# Nanobody variants against a bacterial MbtH protein

The target was a bacterial MbtH protein: MAEQEYLVVRNDEEQFSIWAQDAPVPAGWQATGFAGSRDRCLAHIDEVWTDMRPRSLRVAMGEA

The starting nanobody, numbered sequentially rather than by an antibody scheme, was: EVQLVESGGGLVQPGGSLTLSCAASGFTGEFVPMAWYRQAPGKKRELVAGILLAGGTDYMDSVKGRFTISRDNAKNSVYLQMNSLRAEDTAVYYCAAAGLYAGSDLYWGQGTLVTVSS

Folding the sequences together gives this model.
């Protein structure tokens, strides 16, 4: 294993963050399956988090 | 206590420009998302623009090409350059940010008023 490894995690609002690979993921967050160095995880977040509106806001707007 | 403080709001004529700034205090880590929201009287708060730690950006459709979000990671600061302002851009603008690690709180500023009127 390289130096410190991280997981990309996501919450129910489809917001993304990182977490240490060797610790339990906090309540309210789920592993996405992507892991790597800090910089690789941040680059991955740039790729996948393309609509930064919280999911609850997007759902409310879609109901209009 | 973490505080986000917005500045740069004011009164401007249609077609004018403003630069909003937001600086964090009391926070020693890094933010991943930093964003600007706005809320006009009687309206819901809406995301104007967001920027991620690695540089990825998102803009609401009505501001694309007119507004530019940027950040200075060393200062934990985020900026919004607003050009070609319109009356419908009138709102209180709020800075928001969340920390690098999952479980970080979402932090909000107090807001800065932008009024676009002739």
């Amino acid at each position: 294993m390289a130096e410190q490894e991280y997981l990309v995690v996501r919450n129910d609002e489809e917001q993304f963050s990182i977490w240490a690979q060797d610790a339990p993921v906090p309540a309210g967050w789920q592993a996405t399956g992507f892991a790597g160095s800090r910089d690789r995880c941040l680059a991955h977040i740039d790729e996948v988090w393309t609509d930064m509106r919280p999911r609850s806001l997007r759902v409310a707007m879609g109901e209009a | 206590e973490v505080q986000l403080v917005e500045s740069g709001g004011g009164l401007v004529q249609p077609g004018g420009s403003l630069t909003l700034s937001c600086a964090a205090s009391g926070f020693t880590g890094e933010f991943v998302p930093m964003a600007w929201y706005r809320q006009a009287p009687g309206k819901k708060r809406e995301l104007v623009a967001g920027i991620l730690l690695a540089g990825g950006t998102d803009y609401m459709d009505s501001v694309k090409g007119r507004f530019t979000i940027s950040r200075d990671n060393a200062k934990n600061s985020v900026y919004l350059q607003m050009n070609s302002l319109r009356a419908e851009d009138t709102a209180v603008y709020y800075c928001a940010a969340a920390g690098l690690y999952a479980g970080s709180d979402l932090y909000w500023g107090q807001g800065t008023l932008v009024t676009v009127s002739s």

All structures and binding outcomes here were computed, not measured.

## Trial 1: V32M and G99P

Binder Val32 in CDR1 only grazed target Leu42, and Gly99 in CDR3 barely reached target Ser17. Together, V32M and G99P were predicted to strengthen binding, and this variant became the parent. Met32 lay against target Leu42 and Ile45, while Pro99 made no lasting contact. The longer methionine probably covered this hydrophobic helix face better, though proline may also have helped by stiffening the loop.

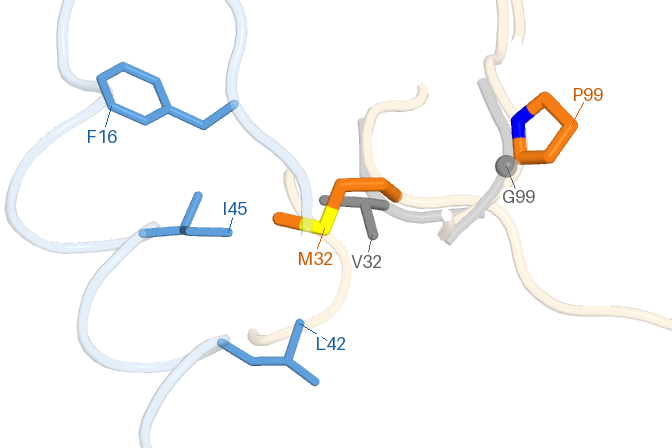
V32M and G99P beside target Phe16, Leu42 and Ile45, with old side chains gray, new ones orange and target residues blue. Only one of the repeated predictions is pictured each time, with dashes for its possible hydrogen bonds; the text follows the consensus of the predictions, so the two can differ.

## Trial 2: G50E and L100P

G50E replaced a CDR2 glycine at the edge of target Met52. L100P replaced a leucine that rested on target Ile18 and hydrogen-bonded through its backbone to target Ser17. Computed binding fell sharply, and no reliable pose emerged. Glutamate may have forced a charge into a tight, greasy spot, or proline may have distorted the CDR3 backbone.

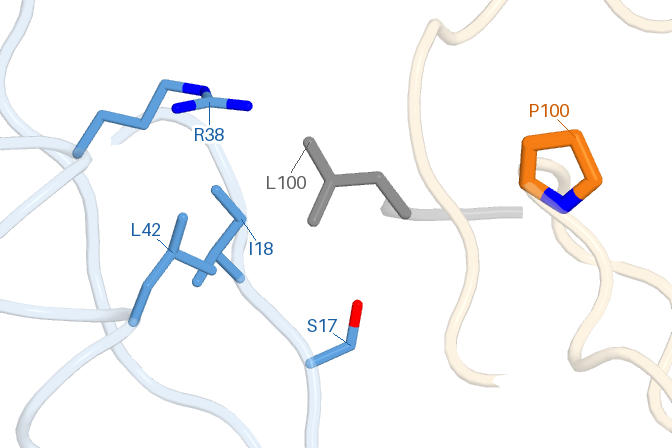
L100P, overlaid on the earlier design's pose, with target Ser17, Ile18, Arg38 and Leu42.

## Trial 3: D58N

Binder Asp58 in CDR2 leaned on target Met52 and hydrogen-bonded to its backbone, but also sat near the like charge of target Asp51. D58N, which removed the binder's charge there, scored far below the parent. The nanobody could no longer be placed with confidence. Perhaps the carboxylate's strength as a hydrogen-bond acceptor outweighed any repulsion, although the contacts did not fully explain so large an effect.

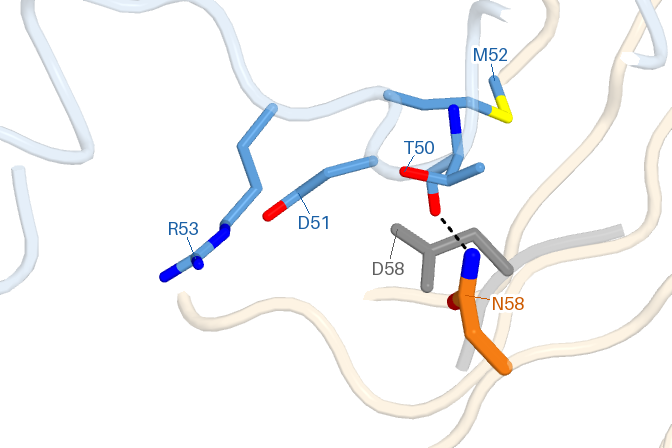
D58N with target Thr50, Asp51, Met52 and Arg53.

## Trial 4: A54K and G55Y

A54K and G55Y enlarged two CDR2 residues: Ala54, which sat against target Leu42, and Gly55, which skimmed target Asp46. The result was a large predicted loss, with no dependable pose. The turn may have been too close to the target helix for both bulky groups, or may have needed glycine's backbone freedom.

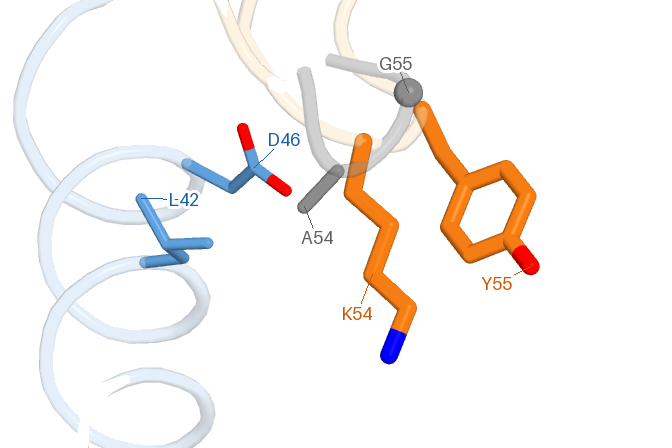
A54K and G55Y next to target Leu42 and Asp46.

## Trial 5: Y101Q

Y101Q removed a CDR3 ring that nestled against target Tyr6, Ile18 and Trp19. The variant was a poorer predicted binder than the parent. Gln101 retained only the Trp19 contact, suggesting that a slim polar side chain covered this hydrophobic patch less well than a broad aromatic one.

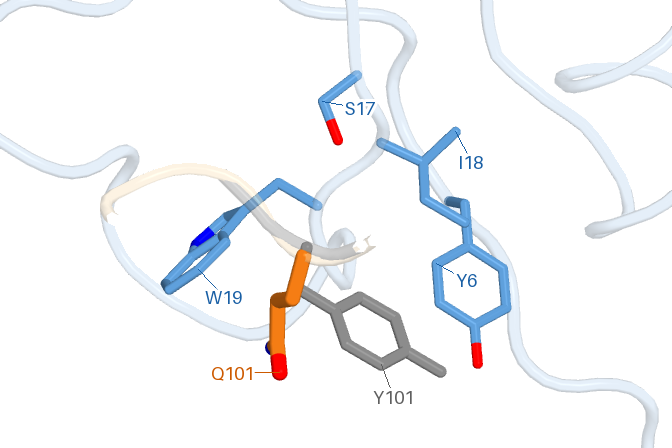
Y101Q with target Tyr6, Ser17, Ile18 and Trp19.

## Trial 6: G50Y and G55R

G50Y and G55R put large side chains on binder glycines that lightly touched target Met52 and Asp46, respectively. Computed binding went down steeply, and the complex had no trustworthy arrangement. Any attraction between arginine and target Asp46 was apparently not enough. A glycine with little contact need not mark free space, and crowding was a plausible cause.

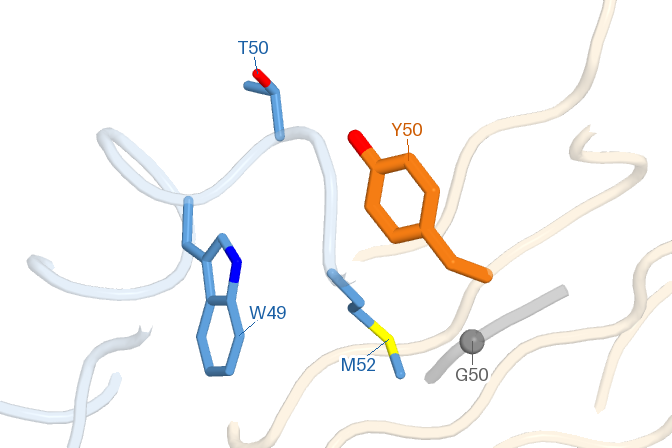
G50Y near target Trp49, Thr50 and Met52.

## Trial 7: I51V and D58P

I51V shortened a binder residue in marginal contact with target Met52, while D58P removed the aspartate that hydrogen-bonded to that methionine's backbone. The pair scored far below the parent and gave no convincing pose. Losing Asp58 was the likelier cause, given trial 3, though proline could also have disturbed the binder strand and valine was not tested alone.

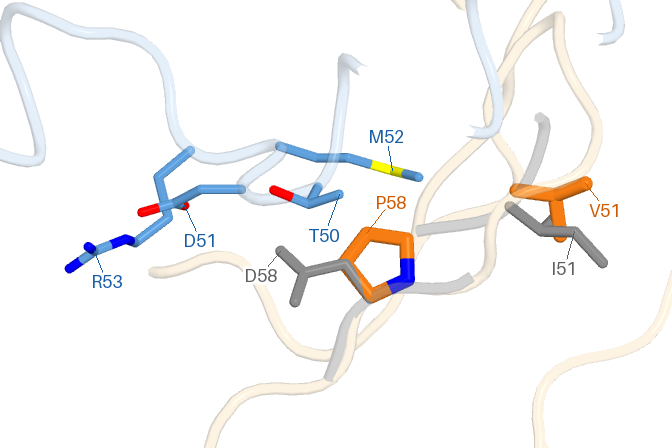
D58P and I51V, superimposed on the earlier design's pose, with target Thr50, Asp51, Met52 and Arg53.

## Trial 8: M32A and A54L

M32A trimmed the methionine lying across target Leu42 and Ile45, and A54L enlarged another binder contact with Leu42. The combination was predicted to weaken binding greatly, and its placement was uncertain. Added bulk in CDR2 seemingly could not substitute for hydrophobic coverage from CDR1, and may have caused crowding of its own.

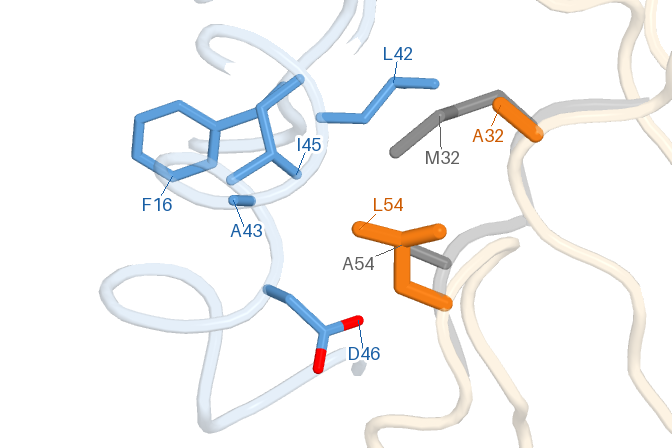
A54L and M32A with target Phe16, Leu42, Ala43, Ile45 and Asp46.

## Trial 9: L53T and G56P

Binder Leu53 rested on target Leu42, and the backbone of Gly56 hydrogen-bonded to target Asp46. L53T with G56P produced a much poorer predicted binder that lacked a well-defined pose. Threonine offers less hydrophobic surface and proline has no amide hydrogen to donate, so both holds on the helix may have suffered.

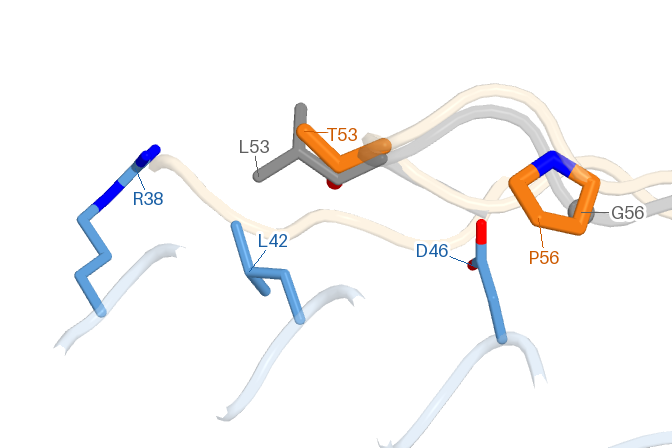
G56P and L53T, laid over the earlier design's pose, with target Arg38, Leu42 and Asp46.

## Trial 10: A54L and Y101V

A54L lengthened the alanine on target Leu42, while Y101V replaced the ring spanning target Tyr6, Ile18 and Trp19. A large predicted loss followed. Leu54 reached target Leu42, Ala43 and Asp46, and binder Leu100 also met Leu42, but Val101 kept only target Trp19. The extra helix contacts may have failed to offset the missing ring, or may themselves have reflected a strained fit.

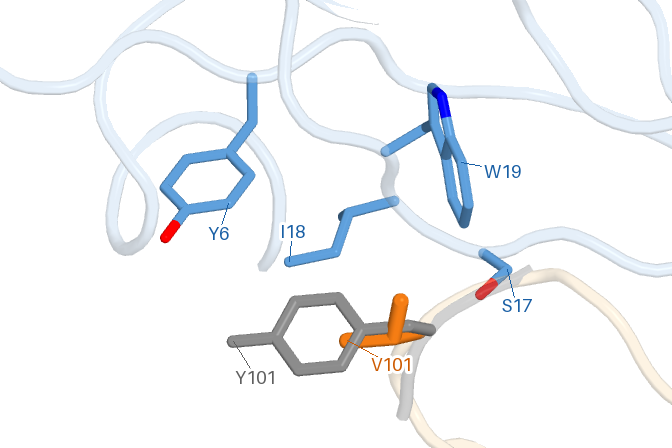
Y101V beside target Tyr6, Ser17, Ile18 and Trp19.

## Trial 11: Y101F and G103R

Y101F removed the hydroxyl from the ring on target Tyr6, Ile18 and Trp19, and G103R replaced a glycine that brushed target Pro26 and Trp29. Computed binding was essentially unchanged, and the parent was retained. Phe101 preserved the tyrosine's contacts, and Arg103 lay against target Trp19. The ring therefore seemed more important than its hydroxyl, although the replacements could have offset each other.

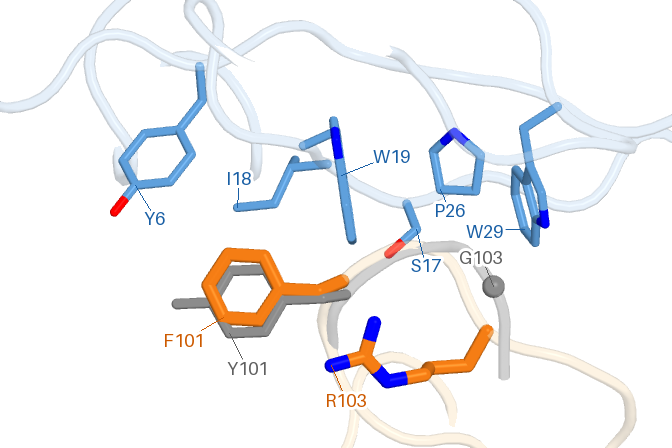
Y101F and G103R with target Tyr6, Ser17, Ile18, Trp19, Pro26 and Trp29.

## Trial 12: G56R and A102M

G56R altered the glycine hydrogen-bonded to target Asp46. A102M enlarged an alanine tucked against target Trp19, Pro26 and Trp29, whose backbone bonded to target Ser17 and Ile18. The variant scored far below the parent, with no credible pose. Methionine may have pushed CDR3 off the target strand, while arginine may have strained the CDR2 turn.

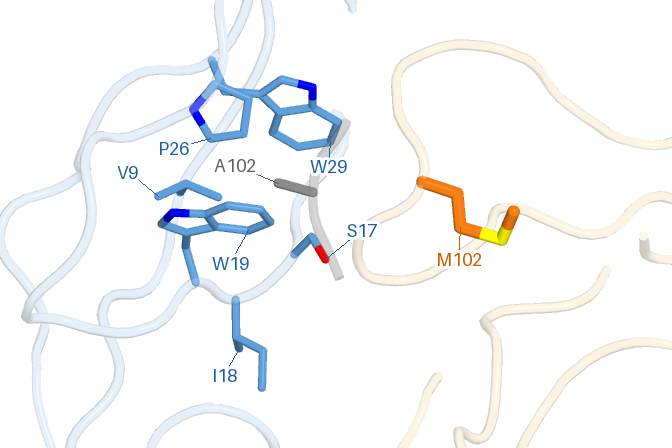
A102M, overlaid on the earlier design's pose, with target Val9, Ser17, Ile18, Trp19, Pro26 and Trp29.

## Trial 13: P33V and Y101E

P33V changed the CDR1 proline on target Trp49, and Y101E put an acid in place of the ring on target Tyr6, Ile18 and Trp19. The pair scored about level with the parent and was not carried forward. Val33 still met Trp49, Glu101 touched only Trp19, and binder Met32 gained contact with target Ser17. Since the similarly shaped glutamine had brought a predicted loss, a benefit from valine may have masked a cost from glutamate.

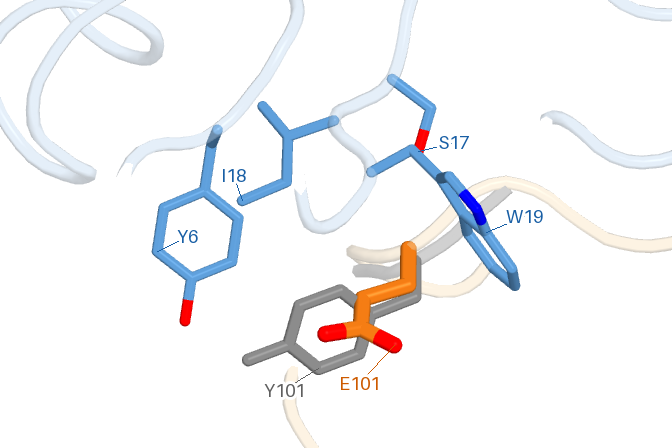
Y101E near target Tyr6, Ser17, Ile18 and Trp19.

## Trial 14: G56K and A102P

G56K and A102P changed binder residues that hydrogen-bonded through their backbones, Gly56 to target Asp46 and Ala102 to target Ser17 and Ile18. Computed binding dropped heavily, leaving the pose unresolved. Proline probably disrupted backbone pairing with the target strand, though losing the glycine could also have contributed.

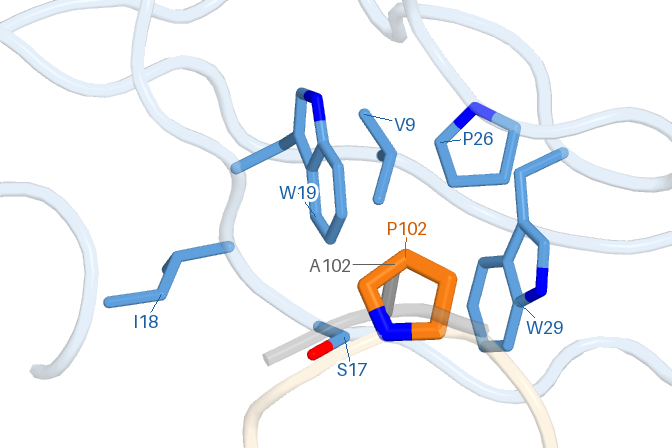
A102P with target Val9, Ser17, Ile18, Trp19, Pro26 and Trp29.

## Trial 15: G50R and Y101S

G50R replaced the glycine bordering target Met52, and Y101S removed the ring from target Tyr6, Ile18 and Trp19. They were predicted to weaken binding severely, and no reliable complex was obtained. Every large residue tried at binder position 50 had coincided with this result, suggesting limited room, but each had come with another replacement.

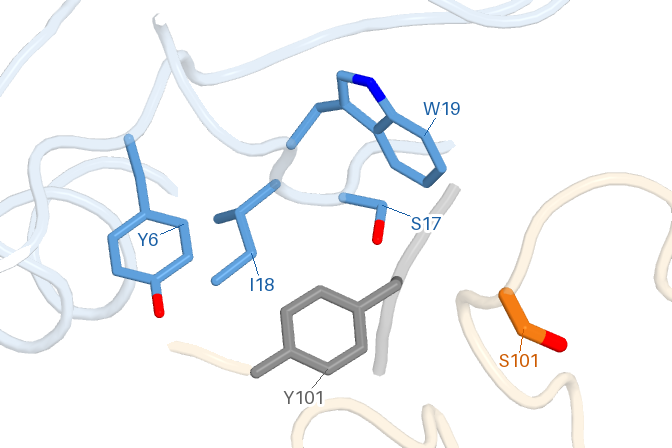
Y101S, superimposed on the earlier design's pose, with target Tyr6, Ser17, Ile18 and Trp19.

## Trial 16: Y101A

Y101A cut the side chain covering target Tyr6, Ile18 and Trp19 back to a methyl group. Computed binding went down. Ala101 made a backbone hydrogen bond to target Ser17 but kept none of the ring's packing. As with glutamine, this single replacement pointed to a useful contribution from the aromatic surface.

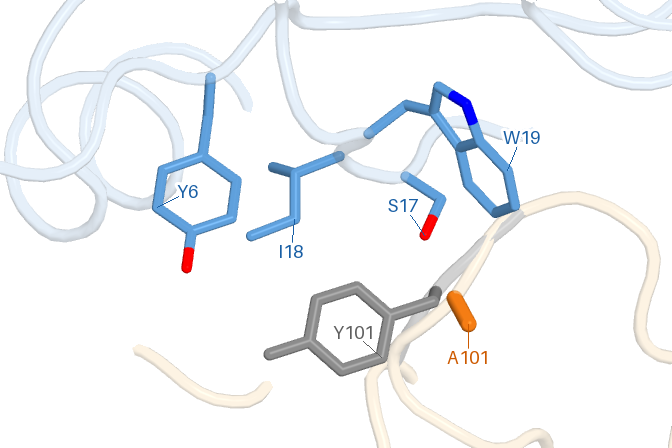
Y101A alongside target Tyr6, Ser17, Ile18 and Trp19.

## Trial 17: P33L

P33L exchanged the binder proline on target Trp49 for a larger, more flexible hydrophobic residue. It gave a predicted gain and became the new parent. Leu33 stayed on Trp49, and neighboring Met32 reached target Ser17, as it had in the variant containing Val33. Leucine may have fitted the tryptophan better, or removing proline may have let CDR1 settle closer.

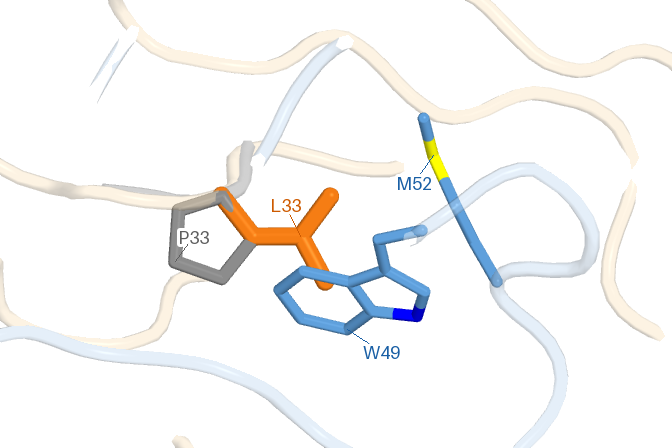
P33L with target Trp49 and Met52.

## Trial 18: A98L and D105G

A98L and D105G changed two CDR3 residues that had no consistent contact with the target. The variant scored above the Leu33 parent, and both replacements were kept.

Leu98 bridged target Trp29 and Trp49, while Gly105 still made no stable contact. Binder framework residue Tyr37 now met target Pro54. The backbone hydrogen bonds also shifted: binder Pro99 bonded to target Ser17 in place of Leu100 and Ala102, and Gly103 bonded to target Trp29. Burying leucine against the tryptophans was a plausible source of the gain, but glycine may have helped the loop rearrange.

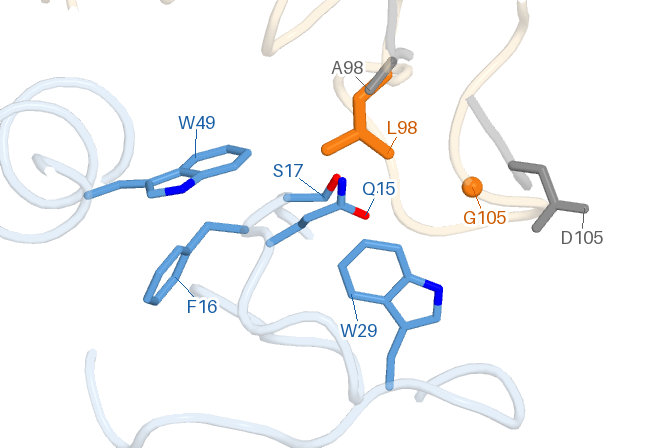
A98L and D105G with target Gln15, Phe16, Ser17, Trp29 and Trp49.

## The final design and what the predictions favored

The best design came from trial 18 and carried V32M, P33L, A98L, G99P and D105G. It was a far better predicted binder than the start, with a confidently modelled interface.

Its sequence was: EVQLVESGGGLVQPGGSLTLSCAASGFTGEFMLMAWYRQAPGKKRELVAGILLAGGTDYMDSVKGRFTISRDNAKNSVYLQMNSLRAEDTAVYYCAALPLYAGSGLYWGQGTLVTVSS

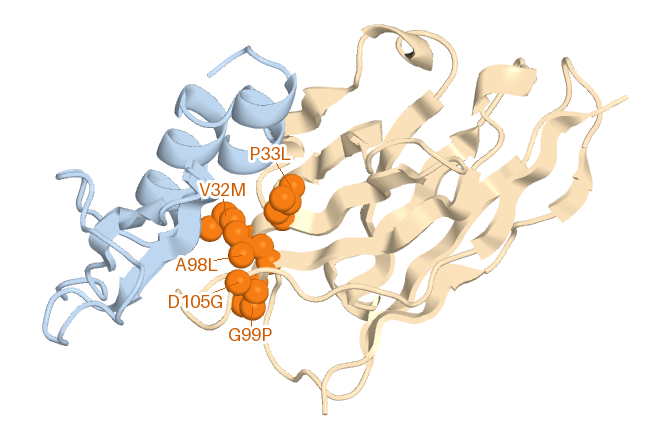
The whole final complex, with the target pale blue, the binder pale orange and side chains that differ from the start as orange spheres.

The predictions favored sizeable hydrophobic side chains against the target's helix and tryptophans: binder Met32 on Leu42 and Ile45, Leu33 on Trp49, and Leu98 on Trp29 and Trp49. Only Leu33 was introduced alone. Binder Leu52, Leu53 and Ala54 added helix coverage, Glu30 formed a salt bridge with target Arg38, and framework Tyr37 and Leu47 covered the target loop from Met52 to Pro54.

They also favored an aromatic ring at binder position 101, facing target Tyr6, Ile18 and Trp19, and aspartate at position 58, where even asparagine brought a large predicted loss. Backbone hydrogen bonds completed the interface, linking binder Gly56 to target Asp46 and CDR3 to target Ser17, Ile18 and Trp29.

The changes to avoid, on the less certain evidence of paired replacements, were bulk at binder Gly50, Ala54, Gly55, Gly56 and Ala102, and proline at positions 56, 58, 100 and 102. Overall, predicted binding was best when hydrophobic side chains reached the target's nonpolar patches while the closely approaching parts of the loops stayed small and free to hydrogen-bond.